# Shaping a minibinder for a Fusobacterium sigma factor domain

The target is an RNA polymerase sigma factor 70 region 4 type 2 domain-containing protein from Fusobacterium.

Target sequence: MITEDMKKAIQNEVKKQLGVLKEKDGTEKKELTPYQKTIELLKNYNHFKNRIEYLKNNLDNIEIKKKYSIGEIKATSNNNLSELEKIEIIKEERLKEIELLKELINFTDYGLSSIEKEKYKEIISLMYFEKLKIEEIAEKFNVDERTVKRNRNLLVNIIASNLFENEILQKIKNIFL

Starting binder, 63 residues: SELKRIMNALDDEVERLIEEFDAKVENTGPSDEEAKKEIAVLEATISYLIMKGREIQKIHERQ

In silico complex, binder last:
Amino acid sequence: MITEDMKKAIQNEVKKQLGVLKEKDGTEKKELTPYQKTIELLKNYNHFKNRIEYLKNNLDNIEIKKKYSIGEIKATSNNNLSELEKIEIIKEERLKEIELLKELINFTDYGLSSIEKEKYKEIISLMYFEKLKIEEIAEKFNVDERTVKRNRNLLVNIIASNLFENEILQKIKNIFL
Amino acid sequence: SELKRIMNALDDEVERLIEEFDAKVENTGPSDEEAKKEIAVLEATISYLIMKGREIQKIHERQ
């Protein structure tokens, strides 16, 4: 079970990471709504996984250079201590990023669990993980595009409500109070 | 059928409200608290209509 403190920390970091991804797309920086945050998580889910694999592979390379070659240390430069310290800092940053990305994946998986029993749950994977267009999805299910759009809206709404319940409740309080 | 007509009308209204929502979010600064409340009401309205569409869809599929 995810504790409230862990859930809050994950939500804060999701907000930060989604802001970084928006900057790369050239989108103006604005605070995303729960619905928009959910879409960004789904769009980037495979990227999170690919990023972890990249970091693991480069982490291993850095560790080999650091640990076992006294000859390589001597050959690299008279600043070997400074370069070793830089390598260790990079390794720690990469380990922290791997943990954050794992938390983002787990958070998204928790959201996806909320639609497990929905008839059209596969629309999410087809649209956001396999990147099919609505027309292609409609053809696969032998339904019209309106049905695909309606159920996409439904599925995202359910996931967002599951992931961002506290933020949604705060907005409701502000409307009525 | 009548349920299909209702679903289609609801789909159209949801899409219209989503377009209005996106426009308001685009045009609202981070310090405009009154506009943020309007956006929150619109978001809640969209969510409510989406869930009603689900109810109607389930009834239609049983026929």

The binder's two helices face three stretches of the target: K29 to Q36, D144 to N157, and K171 to L177, along with a patch around K119. All structures and binding verdicts here come from computation, and none has been checked by experiment.

## Helix 2 and the target's C-terminal end

Problem: Would the V41L, R54A variant be a stronger or a weaker candidate than the start?

Solution: Far stronger, by prediction, and both mutations carry forward. Binder position 41 still rests against target I175. A54 keeps contact with target L154 but gives up arginine's salt bridge to E118. Elsewhere, binder E43 and E61 gain contacts with target T33 and Y120, while binder D11 stops packing against target R150 and binder E15 loses its hydrogen bond to target N153. The helix may sit better, though neither mutation can be credited alone.

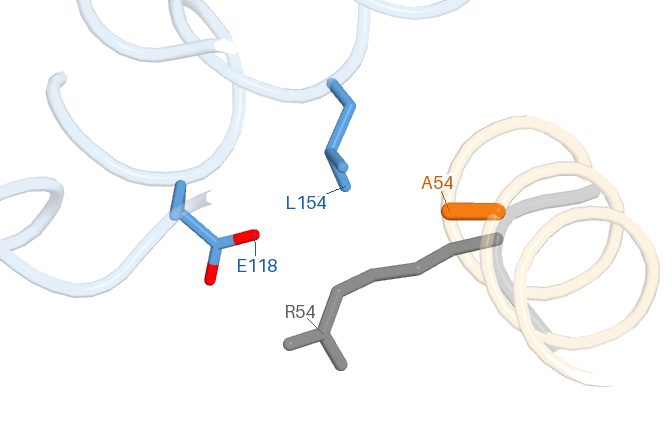
R54A beside target E118 and L154, with the old side chain gray, the new one orange and target residues blue. These views use one predicted model apiece and draw its polar contacts as dashes; the discussion ignores those that don't recur across predictions.

Problem: How would binding shift if the binder took on K37F?

Solution: It is predicted to weaken. Lysine only brushes target N174, I175 and L177, and phenylalanine finds no lasting partner. These contacts do little to explain the loss.

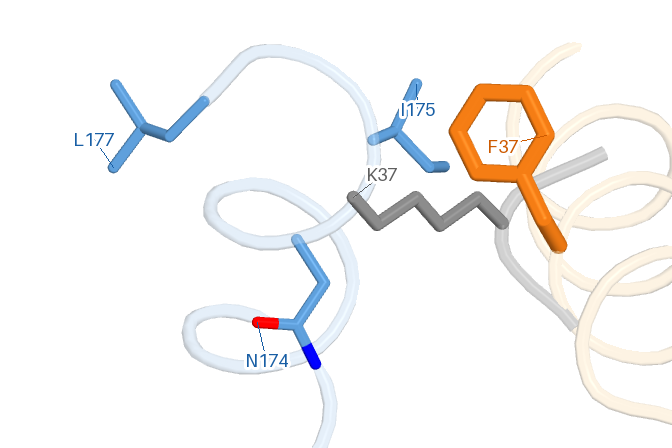
K37F near target N174, I175 and L177.

## Both helices, from target R146 to I175

Problem: Does the D11Y, A40M variant hold the target more tightly?

Solution: No, its predicted grip loosens greatly, and it cannot be placed reliably. Binder D11 had formed salt bridges with target R146 and R150, while binder A40 lay against target I175. Lost charge or added bulk could be responsible.

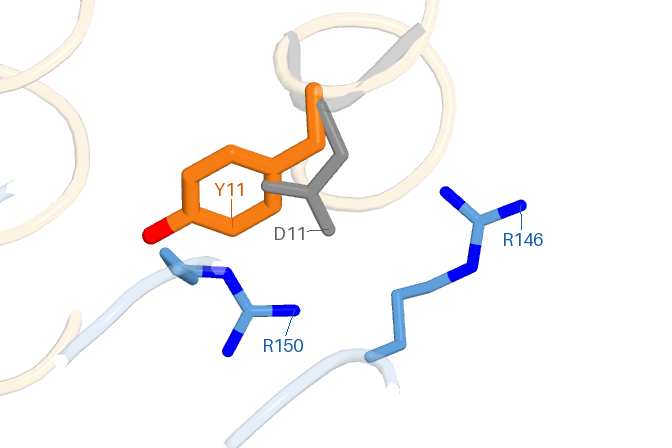
D11Y laid onto the earlier pose, with target R146 and R150.

Problem: What is the net effect of M7L, K37Q and A40L on the best design so far?

Solution: A loss in predicted binding. Binder L7 still meets target R150, binder Q37 loses its faint contacts, and binder L40 reaches target K171 as well as I175. The contacts reveal no clear cause.

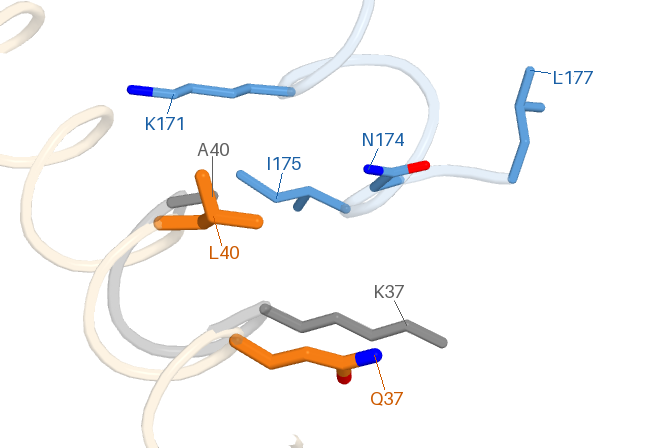
A40L and K37Q beside target K171, N174, I175 and L177.

Problem: Does D11A render the binder less effective?

Solution: Yes, far less in the prediction, which finds no dependable binding position. Alanine cannot pair with target R146 and R150. Since it adds no bulk, the missing carboxylate on helix 1 is the likely cause.

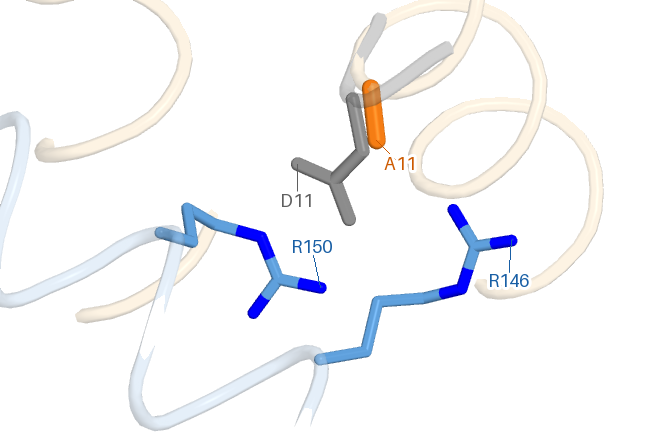
D11A laid onto the earlier pose, with target R146 and R150.

Problem: Would D12Y, A54L and Q57W make a stronger or a weaker candidate?

Solution: A far weaker one as modelled, with no settled placement. Previously, binder D12 paired with target R146, binder A54 touched target L154, and binder Q57 hydrogen-bonded to target R150 and N151. All three replacements are larger, and their effects cannot be separated.

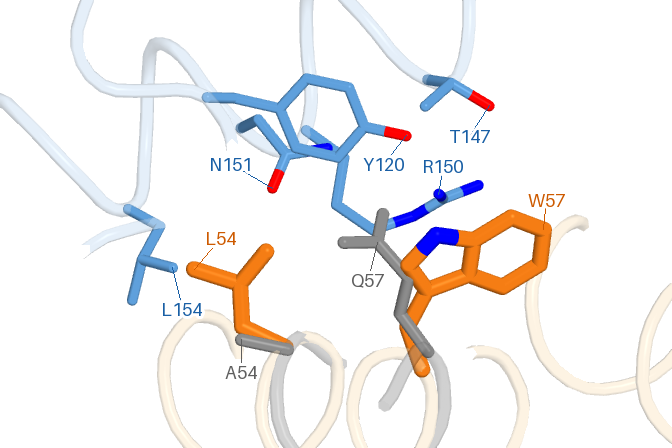
Q57W and A54L laid onto the earlier pose, near target R150, N151 and L154.

Problem: How would binding shift with D11Q and E43Y?

Solution: It is expected to weaken sharply, and the pose becomes uncertain. Two binder acids disappear: D11, partner to target R146 and R150, and E43, which paired with target K171 and lay against T33. Glutamine is polar, but probably cannot stand in for a charge.

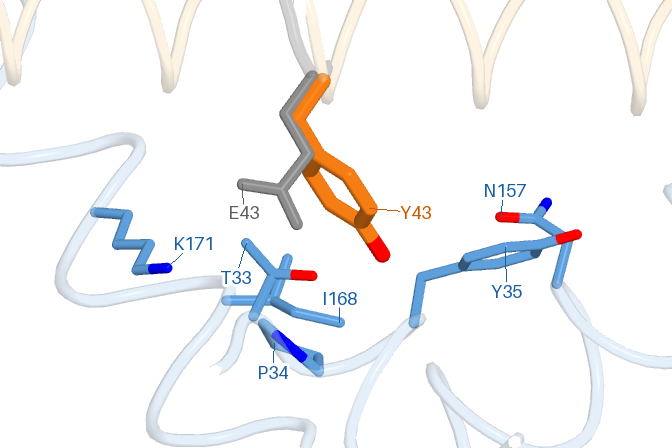
E43Y laid onto the earlier pose, near target T33, Y35 and K171.

## Helix 1 and its neighbours

Problem: Does the F21M variant hold on more tightly?

Solution: Yes, by prediction, and it becomes the best design so far. Methionine keeps the contact with target T33. Binder I18 now meets target Y35, binder D22 hydrogen-bonds to target Q36, and binder D11 again packs against target R150. A flexible chain may let helix 1 settle closer than a ring does.

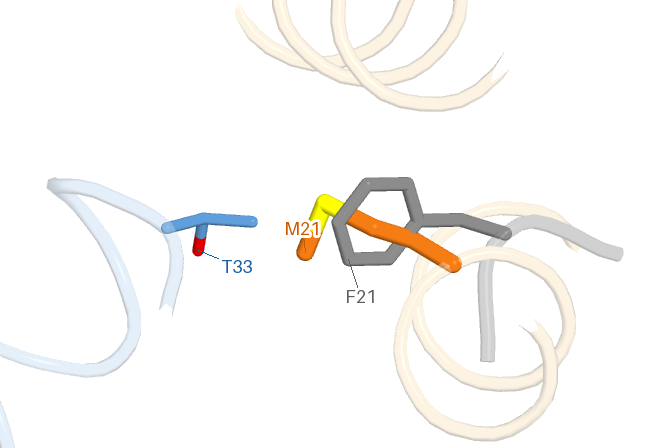
F21M beside target T33.

Problem: What is the net effect of D12T?

Solution: A large loss in computed binding. Threonine drops the salt bridge to target R146, and binder D11 loses that partner too. Links from binder K4 and E61 to target D144 and Y120 also go, while binder E15 gains a bridge to target R152. The adjacent aspartates seem to secure the arginine together.

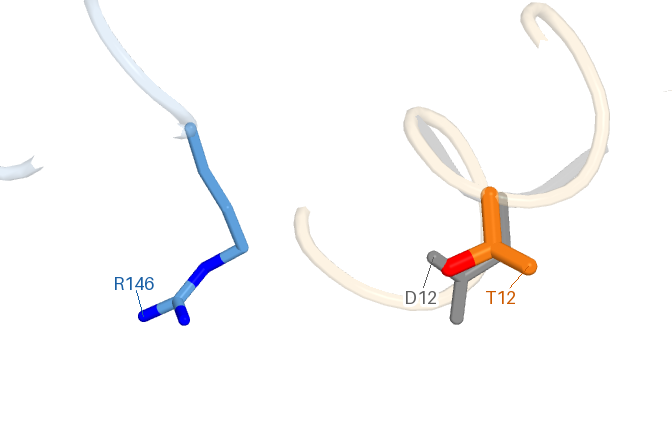
D12T beside target R146.

Problem: Do D12Q, E26Q and I50R render the binder less effective?

Solution: Yes, far less as modelled, and no reliable pose emerges. The mutations remove an acid facing target R146 and put a charge where isoleucine nestled among target N153, L154 and N157. Either could hurt. Binder E26 had made a backbone hydrogen bond to target K30, which may depend less on its side chain.

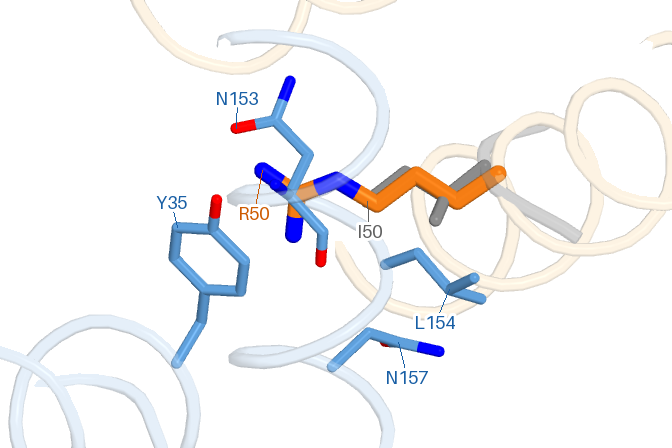
I50R laid onto the earlier pose, with target Y35, N153, L154 and N157.

Problem: Would the N8Y variant be a stronger or a weaker candidate?

Solution: Neither; it is predicted to be about equivalent and is not kept. Tyrosine preserves the packing and backbone hydrogen bond with target R146 and adds a hydrogen bond to target D144. Binder K4 loses its bridge to that aspartate, and binder E61 its bond to target Y120, so gains and losses may cancel.

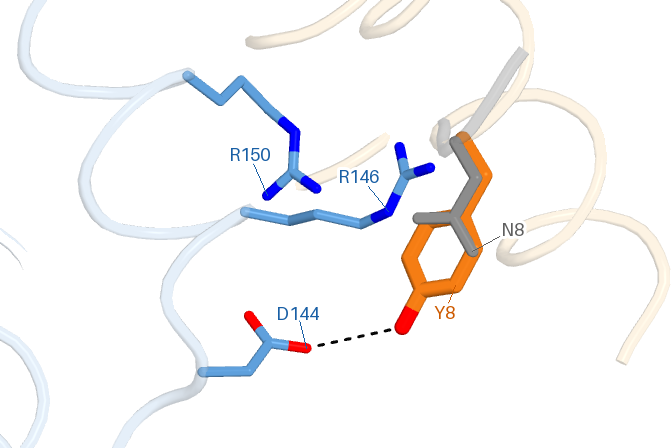
N8Y beside target D144, R146 and R150.

Problem: How would binding shift with D12G, D22V and K37A?

Solution: It is predicted to weaken greatly. Target R146 loses its bridges to binder positions 11 and 12 and its backbone hydrogen bond with binder N8. Binder V22 merely grazes target Q36, where aspartate hydrogen-bonded, and position 37 stays marginal. The resemblance to D12T suggests, without proving, that position 12 matters here.

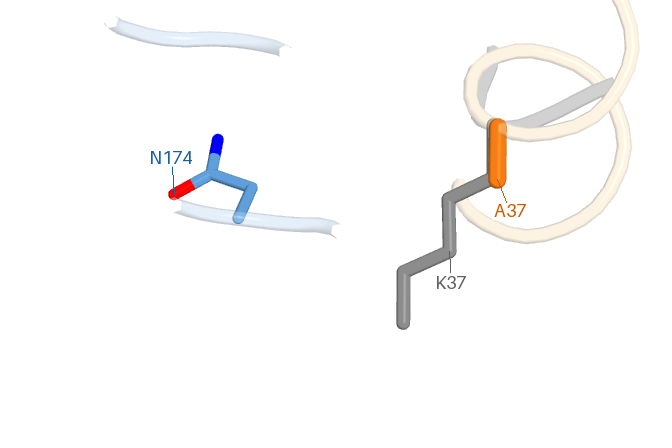
K37A beside target N174.

## The connecting loop and the central face

Problem: Does the D11W, T28W, A40E variant grip more tightly?

Solution: No, its modelled grip is far looser and its placement unreliable. It removes the acid serving target R146 and R150, enlarges a loop residue that skimmed target K30, and charges a position resting against target K171 and I175. Judging from D11A, the first change could suffice.

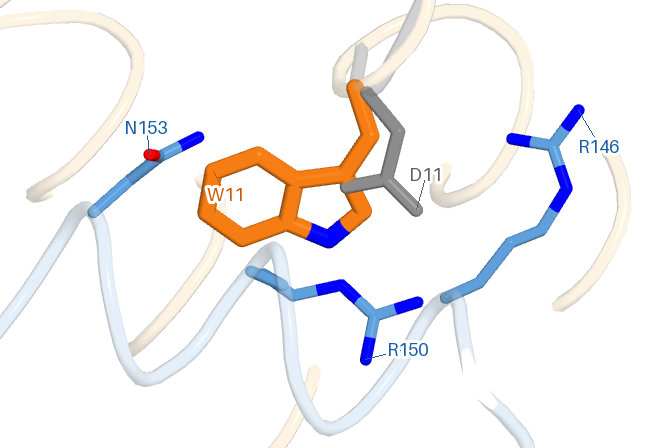
D11W laid onto the earlier pose, with target R146, R150 and N153.

Problem: What is the net effect of G53L and I56A?

Solution: A large predicted loss, with no convincing pose. On helix 2, binder G53 only grazed target R150, and binder I56 had no lasting target contact. Leucine might crowd the interface, or alanine might loosen the binder's fold; the contacts cannot decide.

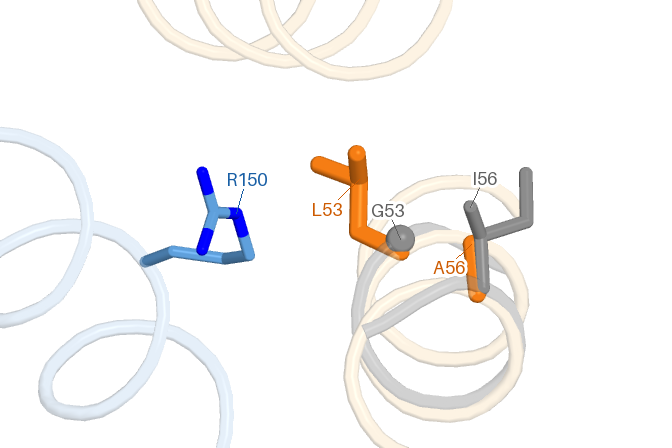
G53L and I56A laid onto the earlier pose, with target R150.

Problem: Do N8Y, E26A and G29D render the binder less effective?

Solution: No, more effective by prediction, and all three are kept. Binder Y8 again replaces K4 as the partner of target D144. Binder A26 retains the backbone hydrogen bond to target K30, while loop position 29 loses a faint contact with target E28. Since N8Y alone changes little, the gain probably involves at least one other mutation, though the contacts do not show how.

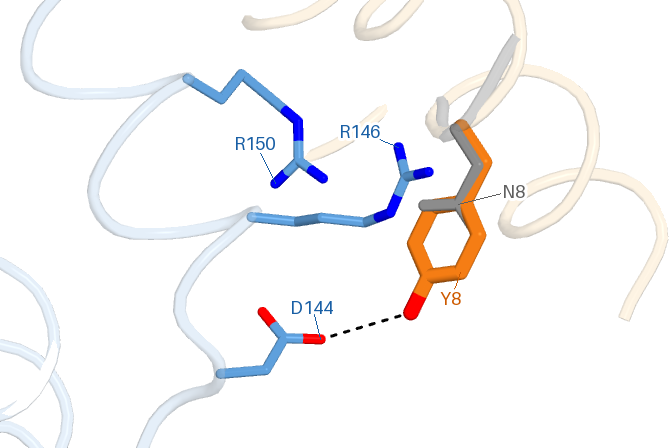
N8Y with target D144, R146 and R150.

Problem: Would the I50N variant be a stronger or a weaker candidate?

Solution: Weaker, as computed. Asparagine hydrogen-bonds to target N157 and the backbone of R150 and L154. However, binder I18, S47 and M51 lose their respective contacts with target Y35, N157 and L154. Isoleucine's nonpolar shape apparently supports the surrounding fit better.

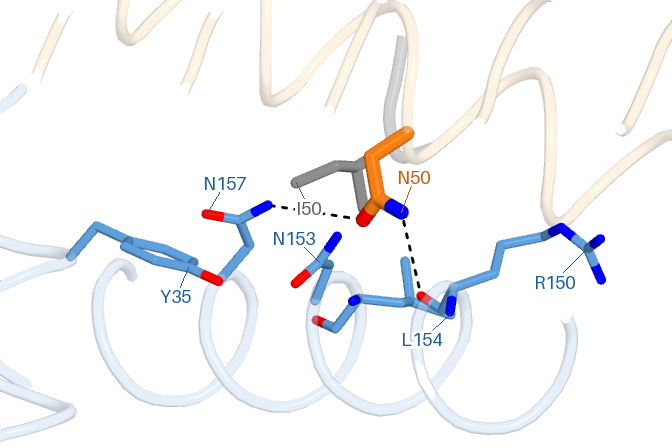
I50N among target Y35, R150, N153, L154 and N157.

## The whole interface

The best design overall carries N8Y, F21M, E26A, G29D, V41L and R54A, and is predicted to bind far better than the start.

Final sequence: SELKRIMYALDDEVERLIEEMDAKVANTDPSDEEAKKEIALLEATISYLIMKGAEIQKIHERQ

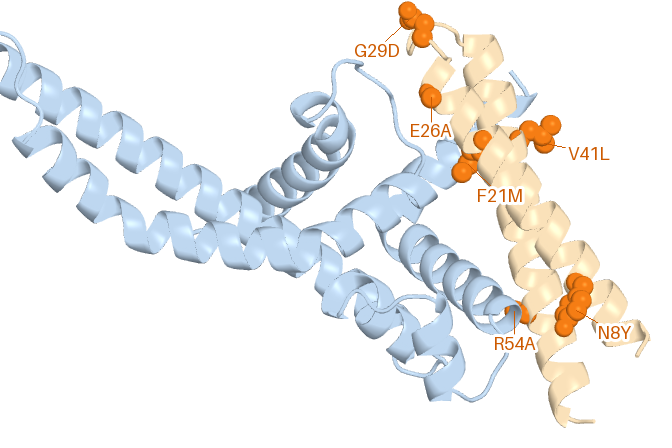
The final complex, with the target pale blue, the binder pale orange and side chains that differ from the start as orange spheres.

The predictions most clearly favor aspartates at binder positions 11 and 12, facing the target's R146 and R150 patch. They also favor nonpolar isoleucine at 50 against target N153, L154 and N157, and flexible methionine at 21 against target T33. With less certainty, because these changed only in groups, they favor small residues at binder positions 40, 53 and 54, leucine at 41, glutamate at 43 for target K171, and glutamine at 57 for target R150 and N151. They argue against removing either aspartate, making position 50 polar or charged, or placing phenylalanine at 37.